Antibody Fv design against a Prevotellaceae Abi family protein

The target is an Abi family protein from Prevotellaceae, possibly a single domain of it.

Target sequence: MSTLRLYTKQALSISEQIELLKSRGLNIDDSSKAAKFLGEVSYFRFVQYLRPMEADKTTHQFKPNSRFEDAVALYNFDIELRDLMFKAVQRLEIALRTTYSKFPFG

Starting antibody Fv: VH: QVQLVQSGAEVKKPGSSVKVSCKASGYNLANYRINWVRQAPGQGLEWIGQITMNGGYKNYNAKFQGRVTITVDKSTTTAYMELSSLRSEDTAVYFCAGPNVRKPTLRLEYWGQGTTVTVSS VL: DIQMTQSPSSLSASVGDRVTITCKASQDIDNSLAWYQQKPGKAPKFLIYYASKLSWGVPDRFSGSGSGTDFTLTISSLQPEDFATYFCQQYFNYPWTFGQGTKLEIK

Backbone model:
Amino acid sequence: MSTLRLYTKQALSISEQIELLKSRGLNIDDSSKAAKFLGEVSYFRFVQYLRPMEADKTTHQFKPNSRFEDAVALYNFDIELRDLMFKAVQRLEIALRTTYSKFPFG
Amino acid sequence: QVQLVQSGAEVKKPGSSVKVSCKASGYNLANYRINWVRQAPGQGLEWIGQITMNGGYKNYNAKFQGRVTITVDKSTTTAYMELSSLRSEDTAVYFCAGPNVRKPTLRLEYWGQGTTVTVSS
Amino acid sequence: DIQMTQSPSSLSASVGDRVTITCKASQDIDNSLAWYQQKPGKAPKFLIYYASKLSWGVPDRFSGSGSGTDFTLTISSLQPEDFATYFCQQYFNYPWTFGQGTKLEIK
Repeated sequence: MSTLRLYTKQALSISEQIELLKSRGLNIDDSSKAAKFLGEVSYFRFVQYLRPMEADKTTHQFKPNSRFEDAVALYNFDIELRDLMFKAVQRLEIALRTTYSKFPFG
Repeated sequence: QVQLVQSGAEVKKPGSSVKVSCKASGYNLANYRINWVRQAPGQGLEWIGQITMNGGYKNYNAKFQGRVTITVDKSTTTAYMELSSLRSEDTAVYFCAGPNVRKPTLRLEYWGQGTTVTVSS
Repeated sequence: DIQMTQSPSSLSASVGDRVTITCKASQDIDNSLAWYQQKPGKAPKFLIYYASKLSWGVPDRFSGSGSGTDFTLTISSLQPEDFATYFCQQYFNYPWTFGQGTKLEIK
């Protein structure tokens, strides 16, 4: 494969991404809302939340009744969970540093 | 390959119902979508609705005020469009249309031959 | 609903002419626009998708352009077989809608 062909490979536009998802069986009633979401959250990040809804991993066909909103809900949940876990780790690090500073090392 | 073959012409009275069939040979994936489009004499094209071949997703043009029902018989690979409470302005050619089966798309690449429905008193 | 407005409604042209038909969407549809050709008594024939990509077997004299709200279909050198009505269609959002059509008559 030539170097030129590698550099001319193009990503799908947002509307092409939406058509692809619908063609695989994802229910999207409001493409304007979906387009806004995909413009704010890249397709590559979002697709990870679509994978649990795939019935066939090789064709990427969705299970019956798979909705765009279901993946958005999972994405939002994951963001909230990661924020909470990060804050918990920060509190542990602060407590550990404070404990060490109270002990003389002789 | 893909072939969309529709039922024959119908003459109906106002207030009755019509059910048009579309045999969608080659539409073997559950998530392929069949669309219904109509064209009144001398007029443009009007989208009625769509259904997935597994029946799991339907979307209707609200213009038809709940008068339309689109269904699929999976065992015969046949889509149906039923329009009730017929009026003279429902006189049209009704088409089914759907994507190329070589790759998943939503585009209306294949069209049935059309079914003429005439509503007259 | 997204309204699709075609211009002109009808057009007379000679074989060999360059013909341009326009289609305007009432809101941004990105590139989710298709063009169809329809001859009397026949089902529409799929010509162009994503505003500019030619369907298999469509002659090179047909081209499409545009994105957002303003789109054009161009026939670079009109042939006798191009006498037909042309429709644009958006498939961005439901309900899917068509332009009112442009009837191309050959002088």

The site covers a target helix bearing Ser15, Glu16, Glu19, Lys22 and Ser23, the following loop, and a second helix bearing Ser31, Ser32 and Ala35. Numbering is sequential along each chain. All structures and binding effects described here are computational predictions, not measurements. Each step is compared with the baseline, the best design so far.

Step 1. For the variant with light-chain Asp30 to Tyr and Asn31 to Asp, both in CDR-L1, the predicted strength of binding grows. Asp30 hydrogen-bonds to target Ser15, whereas Tyr30 packs against target Ala35, a small nonpolar surface suited to a ring. Asp31 keeps the hydrogen bond to Ser15 but loses that to target Glu16, which now forms a salt bridge with light-chain Lys53. Either mutation could be responsible, and both enter the baseline.

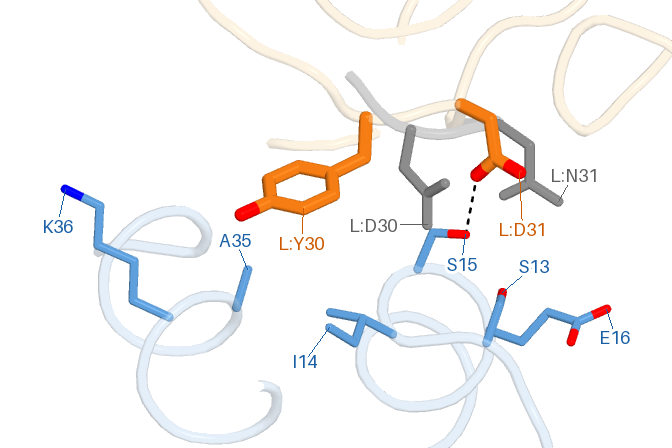
Light-chain Asp30 to Tyr and Asn31 to Asp near target Ser15, Glu16 and Ala35, with old side chains gray, new ones orange and target residues blue. Here and below, any dashes link polar atoms that lie close in one sampled model; the description keeps to bonds found in a majority of the models.

Step 2. Following heavy-chain Pro104 to Tyr and light-chain Phe92 to Arg, predicted affinity decreases sharply. Pro104 in CDR-H3 only grazes target Ser23, while Phe92 in CDR-L3 packs against target Ser31, Ser32 and Ala35. The variant cannot be placed reliably, so lost aromatic packing is only a possible cause.

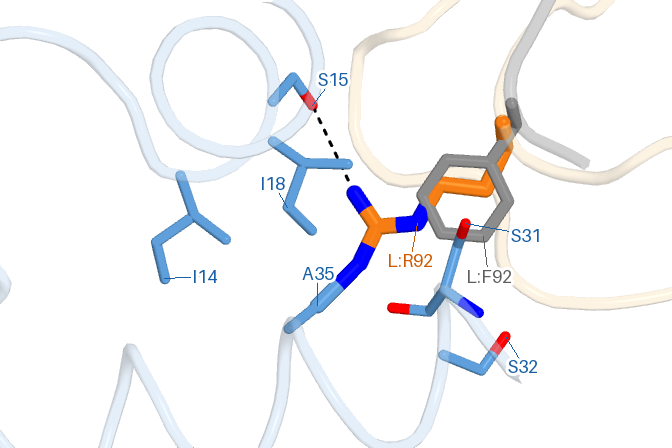
Light-chain Phe92 to Arg near target Ile18, Ser31, Ser32 and Ala35.

Step 3. Following heavy-chain Arg33 to Ile and Arg107 to Leu, the Fv is predicted to bind much more weakly. In CDR-H1, Arg33's hydrogen bond to the backbone of target Lys22 gives way to marginal contact. In CDR-H3, Leu107 cannot replace Arg107's salt bridge with target Glu19, plausibly leaving that acid without a charged partner.

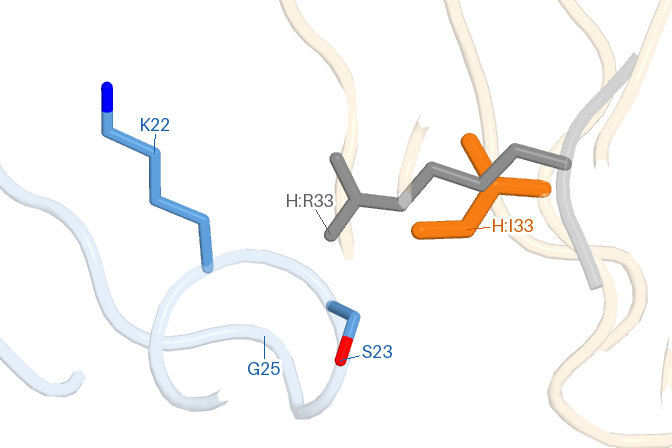
Heavy-chain Arg33 to Ile near target Lys22, Ser23 and Gly25.

Step 4. The variant with light-chain Tyr30 to Asp and Ser32 to Thr is predicted to bind far worse. Packing on target Ala35 disappears, and Asp30 hardly reaches target Ser15. Position 32 only brushes Ser15 with either side chain, so the missing ring is the likelier cause.

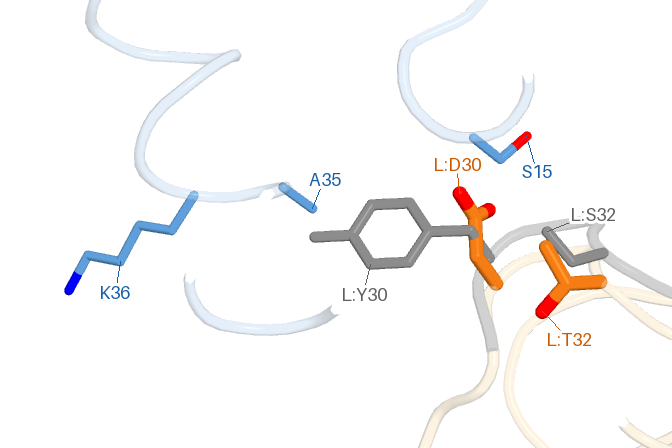
Light-chain Tyr30 to Asp and Ser32 to Thr near target Ser15, Ala35 and Lys36.

Step 5. If heavy-chain Arg33 to Leu and Thr105 to Arg are made, binding is expected to be much poorer. Leu33 loses the hydrogen bond to target Lys22 and finds no lasting contact. Arg105 packs on target Glu19, which Thr105 only skims, but heavy-chain Arg107 stops packing there, suggesting that the arginines compete.

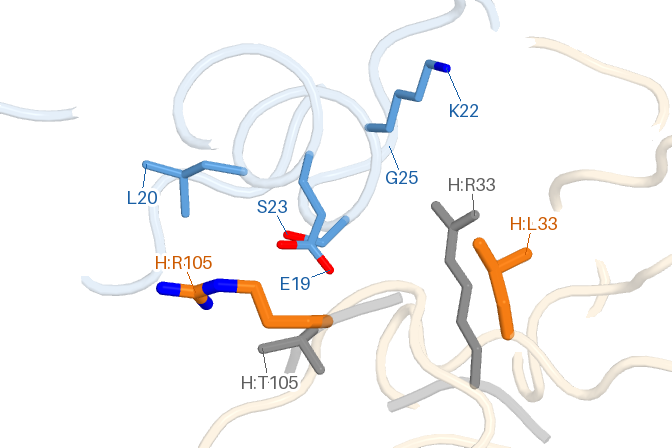
Heavy-chain Thr105 to Arg and Arg33 to Leu near target Glu19, Lys22 and Ser23.

Step 6. Next to the baseline, the variant with light-chain Asp31 to Asn and Ser55 to Ala binds worse in the model. Asn31 keeps the hydrogen bond to target Ser15 and regains that to target Glu16. Position 55 in CDR-L2 has no steady contact either way. The contacts do not explain the decline.

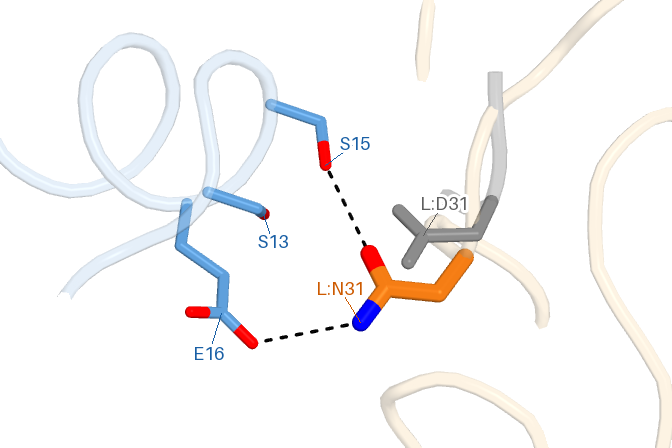
Light-chain Asp31 to Asn near target Ser15 and Glu16.

Step 7. With heavy-chain Thr105 to Tyr and light-chain Tyr30 to Leu, the computed strength of binding shrinks. Tyr105 adds packing on target Glu19, while Leu30 rests on target Ser15 instead of Ala35. As in step 4, this suggests that Tyr30's reach to Ala35 matters, though neither mutation is tested alone.

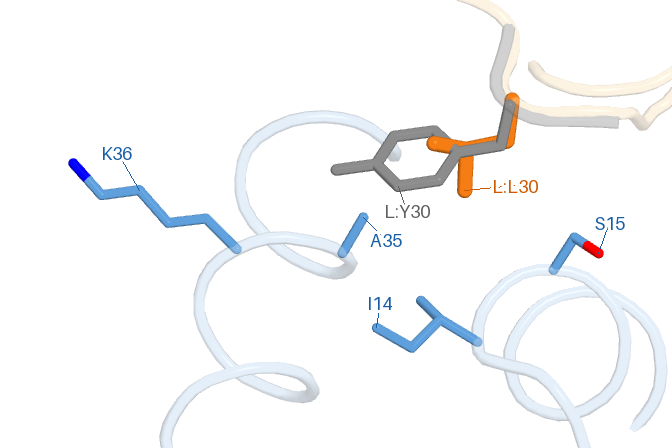
Light-chain Tyr30 to Leu near target Ser15 and Ala35.

Step 8. After light-chain Ser32 to Tyr and Tyr50 to Asp, predicted affinity falls steeply. Tyr50 in CDR-L2 packs on target Ser15 and Glu16 and hydrogen-bonds to target Glu19. Aspartate could be repelled by these glutamates, and Tyr32 could crowd Ser15, but no dependable pose emerges to test either idea.

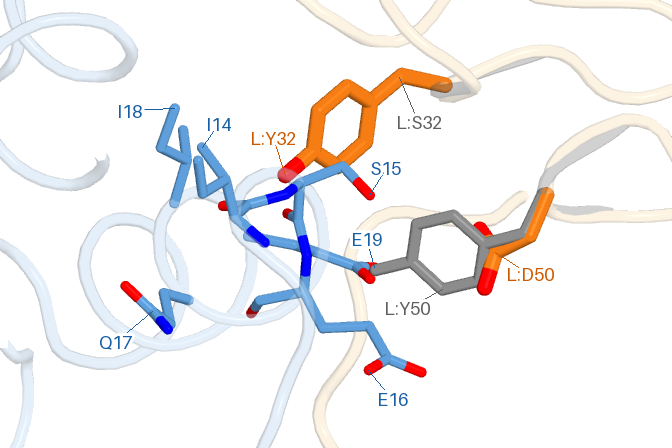
Light-chain Ser32 to Tyr and Tyr50 to Asp, overlaid on the baseline pose near target Ser15, Glu16 and Glu19.

Step 9. Following heavy-chain Leu106 to Tyr and light-chain Tyr91 to His, the Fv is modelled to bind more weakly. Leu106 in CDR-H3 packs across target Glu19, Lys22 and Ser23. Tyr106 keeps the backbone hydrogen bond to Glu19 but loses Ser23, perhaps because a flat ring fits less well. Position 91 remains peripheral, although light-chain Phe92 and Asn93 lose hydrogen bonds nearby.

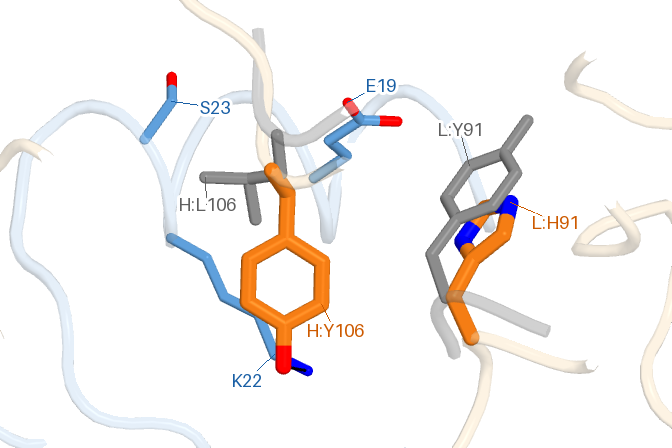
Heavy-chain Leu106 to Tyr and light-chain Tyr91 to His near target Glu19, Lys22 and Ser23.

Step 10. The variant with heavy-chain Leu106 to Ala and light-chain Lys53 to Ile is predicted to bind worse. The small Ala106 retains target Glu19 but no longer reaches Lys22 or Ser23. Uncharged Ile53 gives up the salt bridge with target Glu16, and heavy-chain Arg107 loses its bridge to Glu19. Any of these losses could contribute.

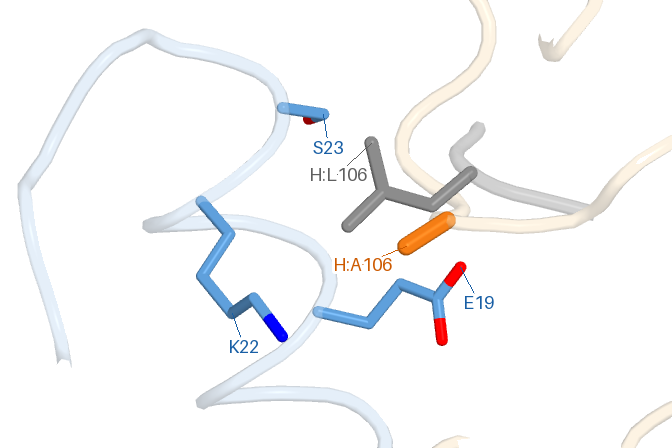
Heavy-chain Leu106 to Ala near target Glu19, Lys22 and Ser23.

Step 11. With light-chain Tyr50 to Arg and Phe92 to Ser, binding is likely to be far poorer. The mutations remove the rings lying against both target helices, and the model finds no convincing placement. Any attraction between arginine and the target glutamates appears insufficient to compensate.

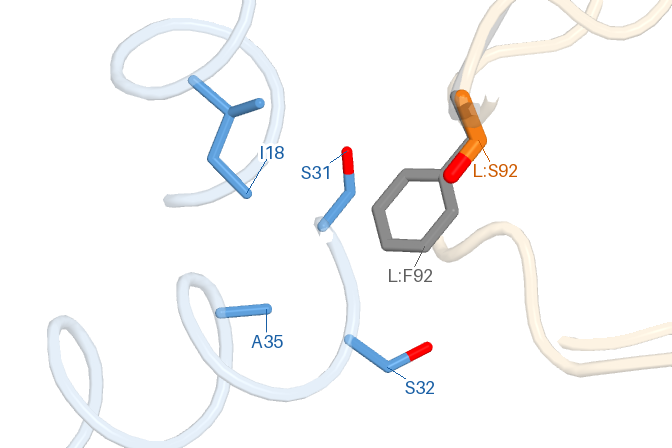
Light-chain Phe92 to Ser, overlaid on the baseline pose near target Ile18, Ser31, Ser32 and Ala35.

Step 12. Against the baseline, the variant with heavy-chain Asn31 to Tyr and Arg107 to Pro has much worse predicted binding. Position 31 in CDR-H1 packs on target Gln61 either way. Pro107 abandons the salt bridge with target Glu19, and heavy-chain Leu106 loses its backbone hydrogen bond and much of its packing. Proline may distort the loop as well as remove the charge.

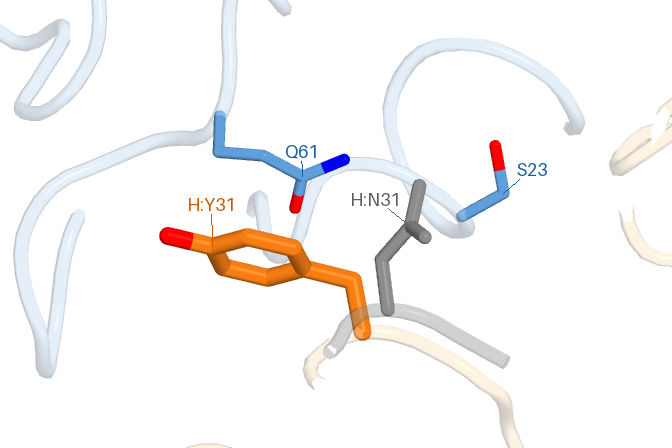
Heavy-chain Asn31 to Tyr near target Ser23 and Gln61.

Step 13. For heavy-chain Arg33 to Asn with light-chain Tyr50 to Trp, the predicted strength of binding shrinks greatly. Asn33 loses the hydrogen bond to target Lys22 and just brushes Ser23. Trp50 packs on target Glu16 and Glu19 but loses the Ser15 packing and the hydrogen bond to Glu19, hinting that tyrosine's hydroxyl matters.

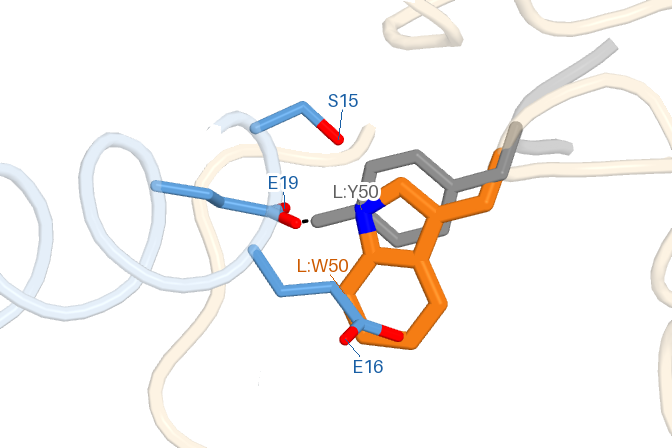
Light-chain Tyr50 to Trp near target Ser15, Glu16 and Glu19.

Step 14. Following heavy-chain Asn31 to Tyr and light-chain Tyr30 to Asp, computed affinity drops sharply. The old residues pack on target Gln61 and Ala35 respectively, and the variant's position is too uncertain to assign new contacts. Each mutation has already appeared in a poorly performing pair, so their effects remain entangled.

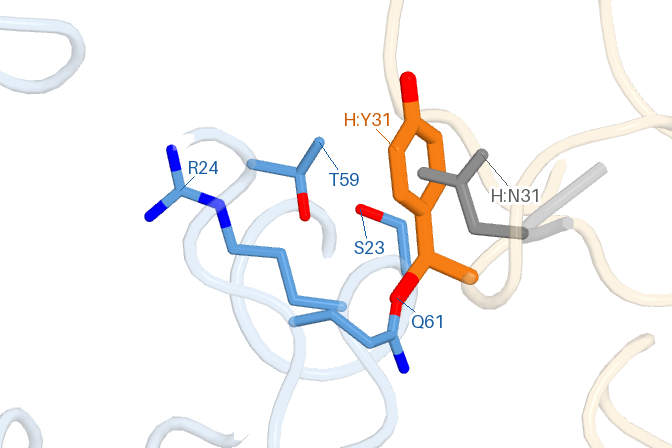
Heavy-chain Asn31 to Tyr near target Arg24, Thr59 and Gln61.

Step 15. Following light-chain Tyr50 to Arg and Phe92 to Asn, the Fv is expected to bind far more weakly. As in step 11, both rings are gone and no reliable pose remains. Asparagine at position 92 rescues the Arg50 design no better than serine does.

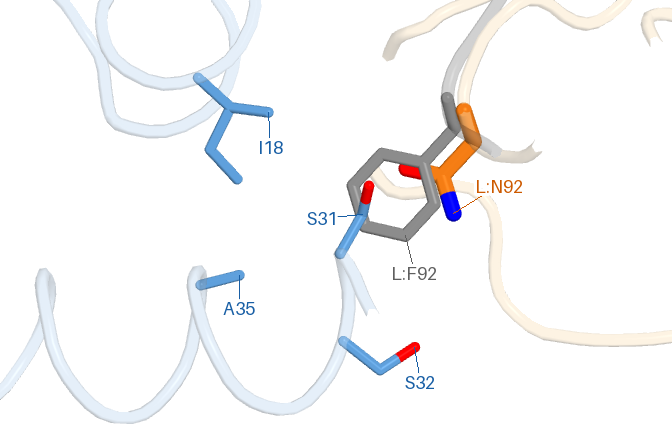
Light-chain Phe92 to Asn, overlaid on the baseline pose near target Ile18, Ser31, Ser32 and Ala35.

Step 16. The variant with heavy-chain Arg33 to Ile and light-chain Asn93 to Asp is predicted to bind better. Ile33 trades the hydrogen bond to target Lys22 for packing on Ser23. Asp93 in CDR-L3 loses a hydrogen bond to the target Ser31 backbone but keeps its other contacts with that residue. It also gains a salt bridge with Lys22, which plausibly outweighs repulsion from nearby target Asp30. Since Ile33 also appears in step 3, the loss there now points more toward Arg107 to Leu. Both mutations are carried forward.

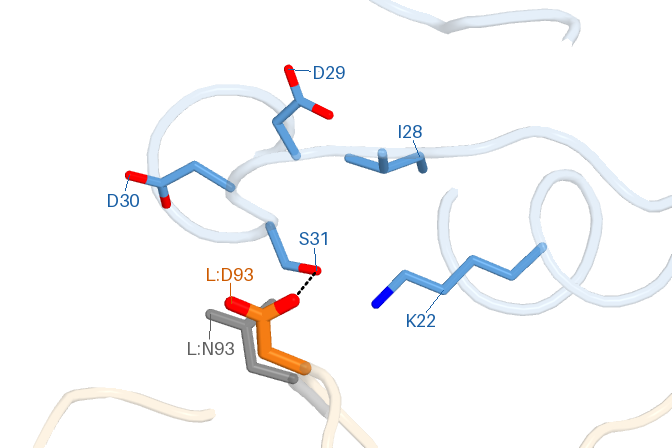
Light-chain Asn93 to Asp near target Lys22, Asp30 and Ser31.

The best design overall comes from step 16, with heavy-chain Ile33 and light-chain Tyr30, Asp31 and Asp93. It is predicted to bind better than the starting Fv, and its modelled interface is moderately confident.

Final sequence: VH: QVQLVQSGAEVKKPGSSVKVSCKASGYNLANYIINWVRQAPGQGLEWIGQITMNGGYKNYNAKFQGRVTITVDKSTTTAYMELSSLRSEDTAVYFCAGPNVRKPTLRLEYWGQGTTVTVSS VL: DIQMTQSPSSLSASVGDRVTITCKASQDIYDSLAWYQQKPGKAPKFLIYYASKLSWGVPDRFSGSGSGTDFTLTISSLQPEDFATYFCQQYFDYPWTFGQGTKLEIK

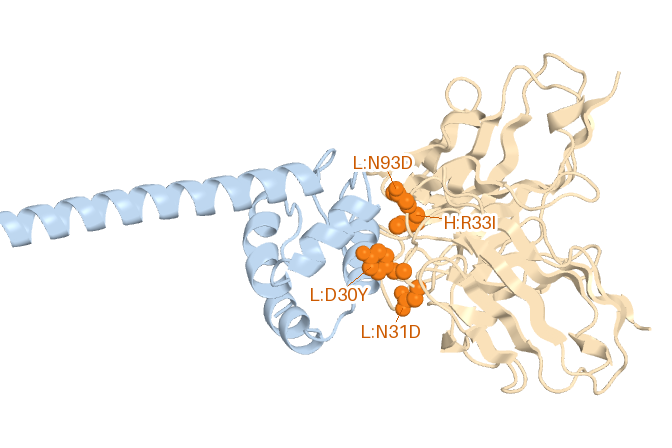
The final complex, with the target pale blue, the binder pale orange and side chains that differ from the start as orange spheres.

Because every step pairs mutations, preferences at single positions are inferences. The predictions favor complementary charges along the first target helix: heavy-chain Arg107 at Glu19, light-chain Lys53 at Glu16 and light-chain Asp93 at Lys22. Heavy-chain Leu106 supplies aliphatic packing across that helix, and light-chain Asp31 hydrogen-bonds to target Ser15. The predictions also favor light-chain aromatics: Tyr50 with its hydroxyl at target Glu19, Tyr30 on Ala35, and Phe92 against Ile18, Ser31, Ser32 and Ala35. Heavy-chain position 33 accepts isoleucine, at least alongside light-chain Asp93.

The predictions argue against replacing those rings, removing the charge at heavy-chain 107, shrinking or enlarging heavy-chain Leu106, and adding bulk at heavy-chain 105 merely to gain another contact with target Glu19.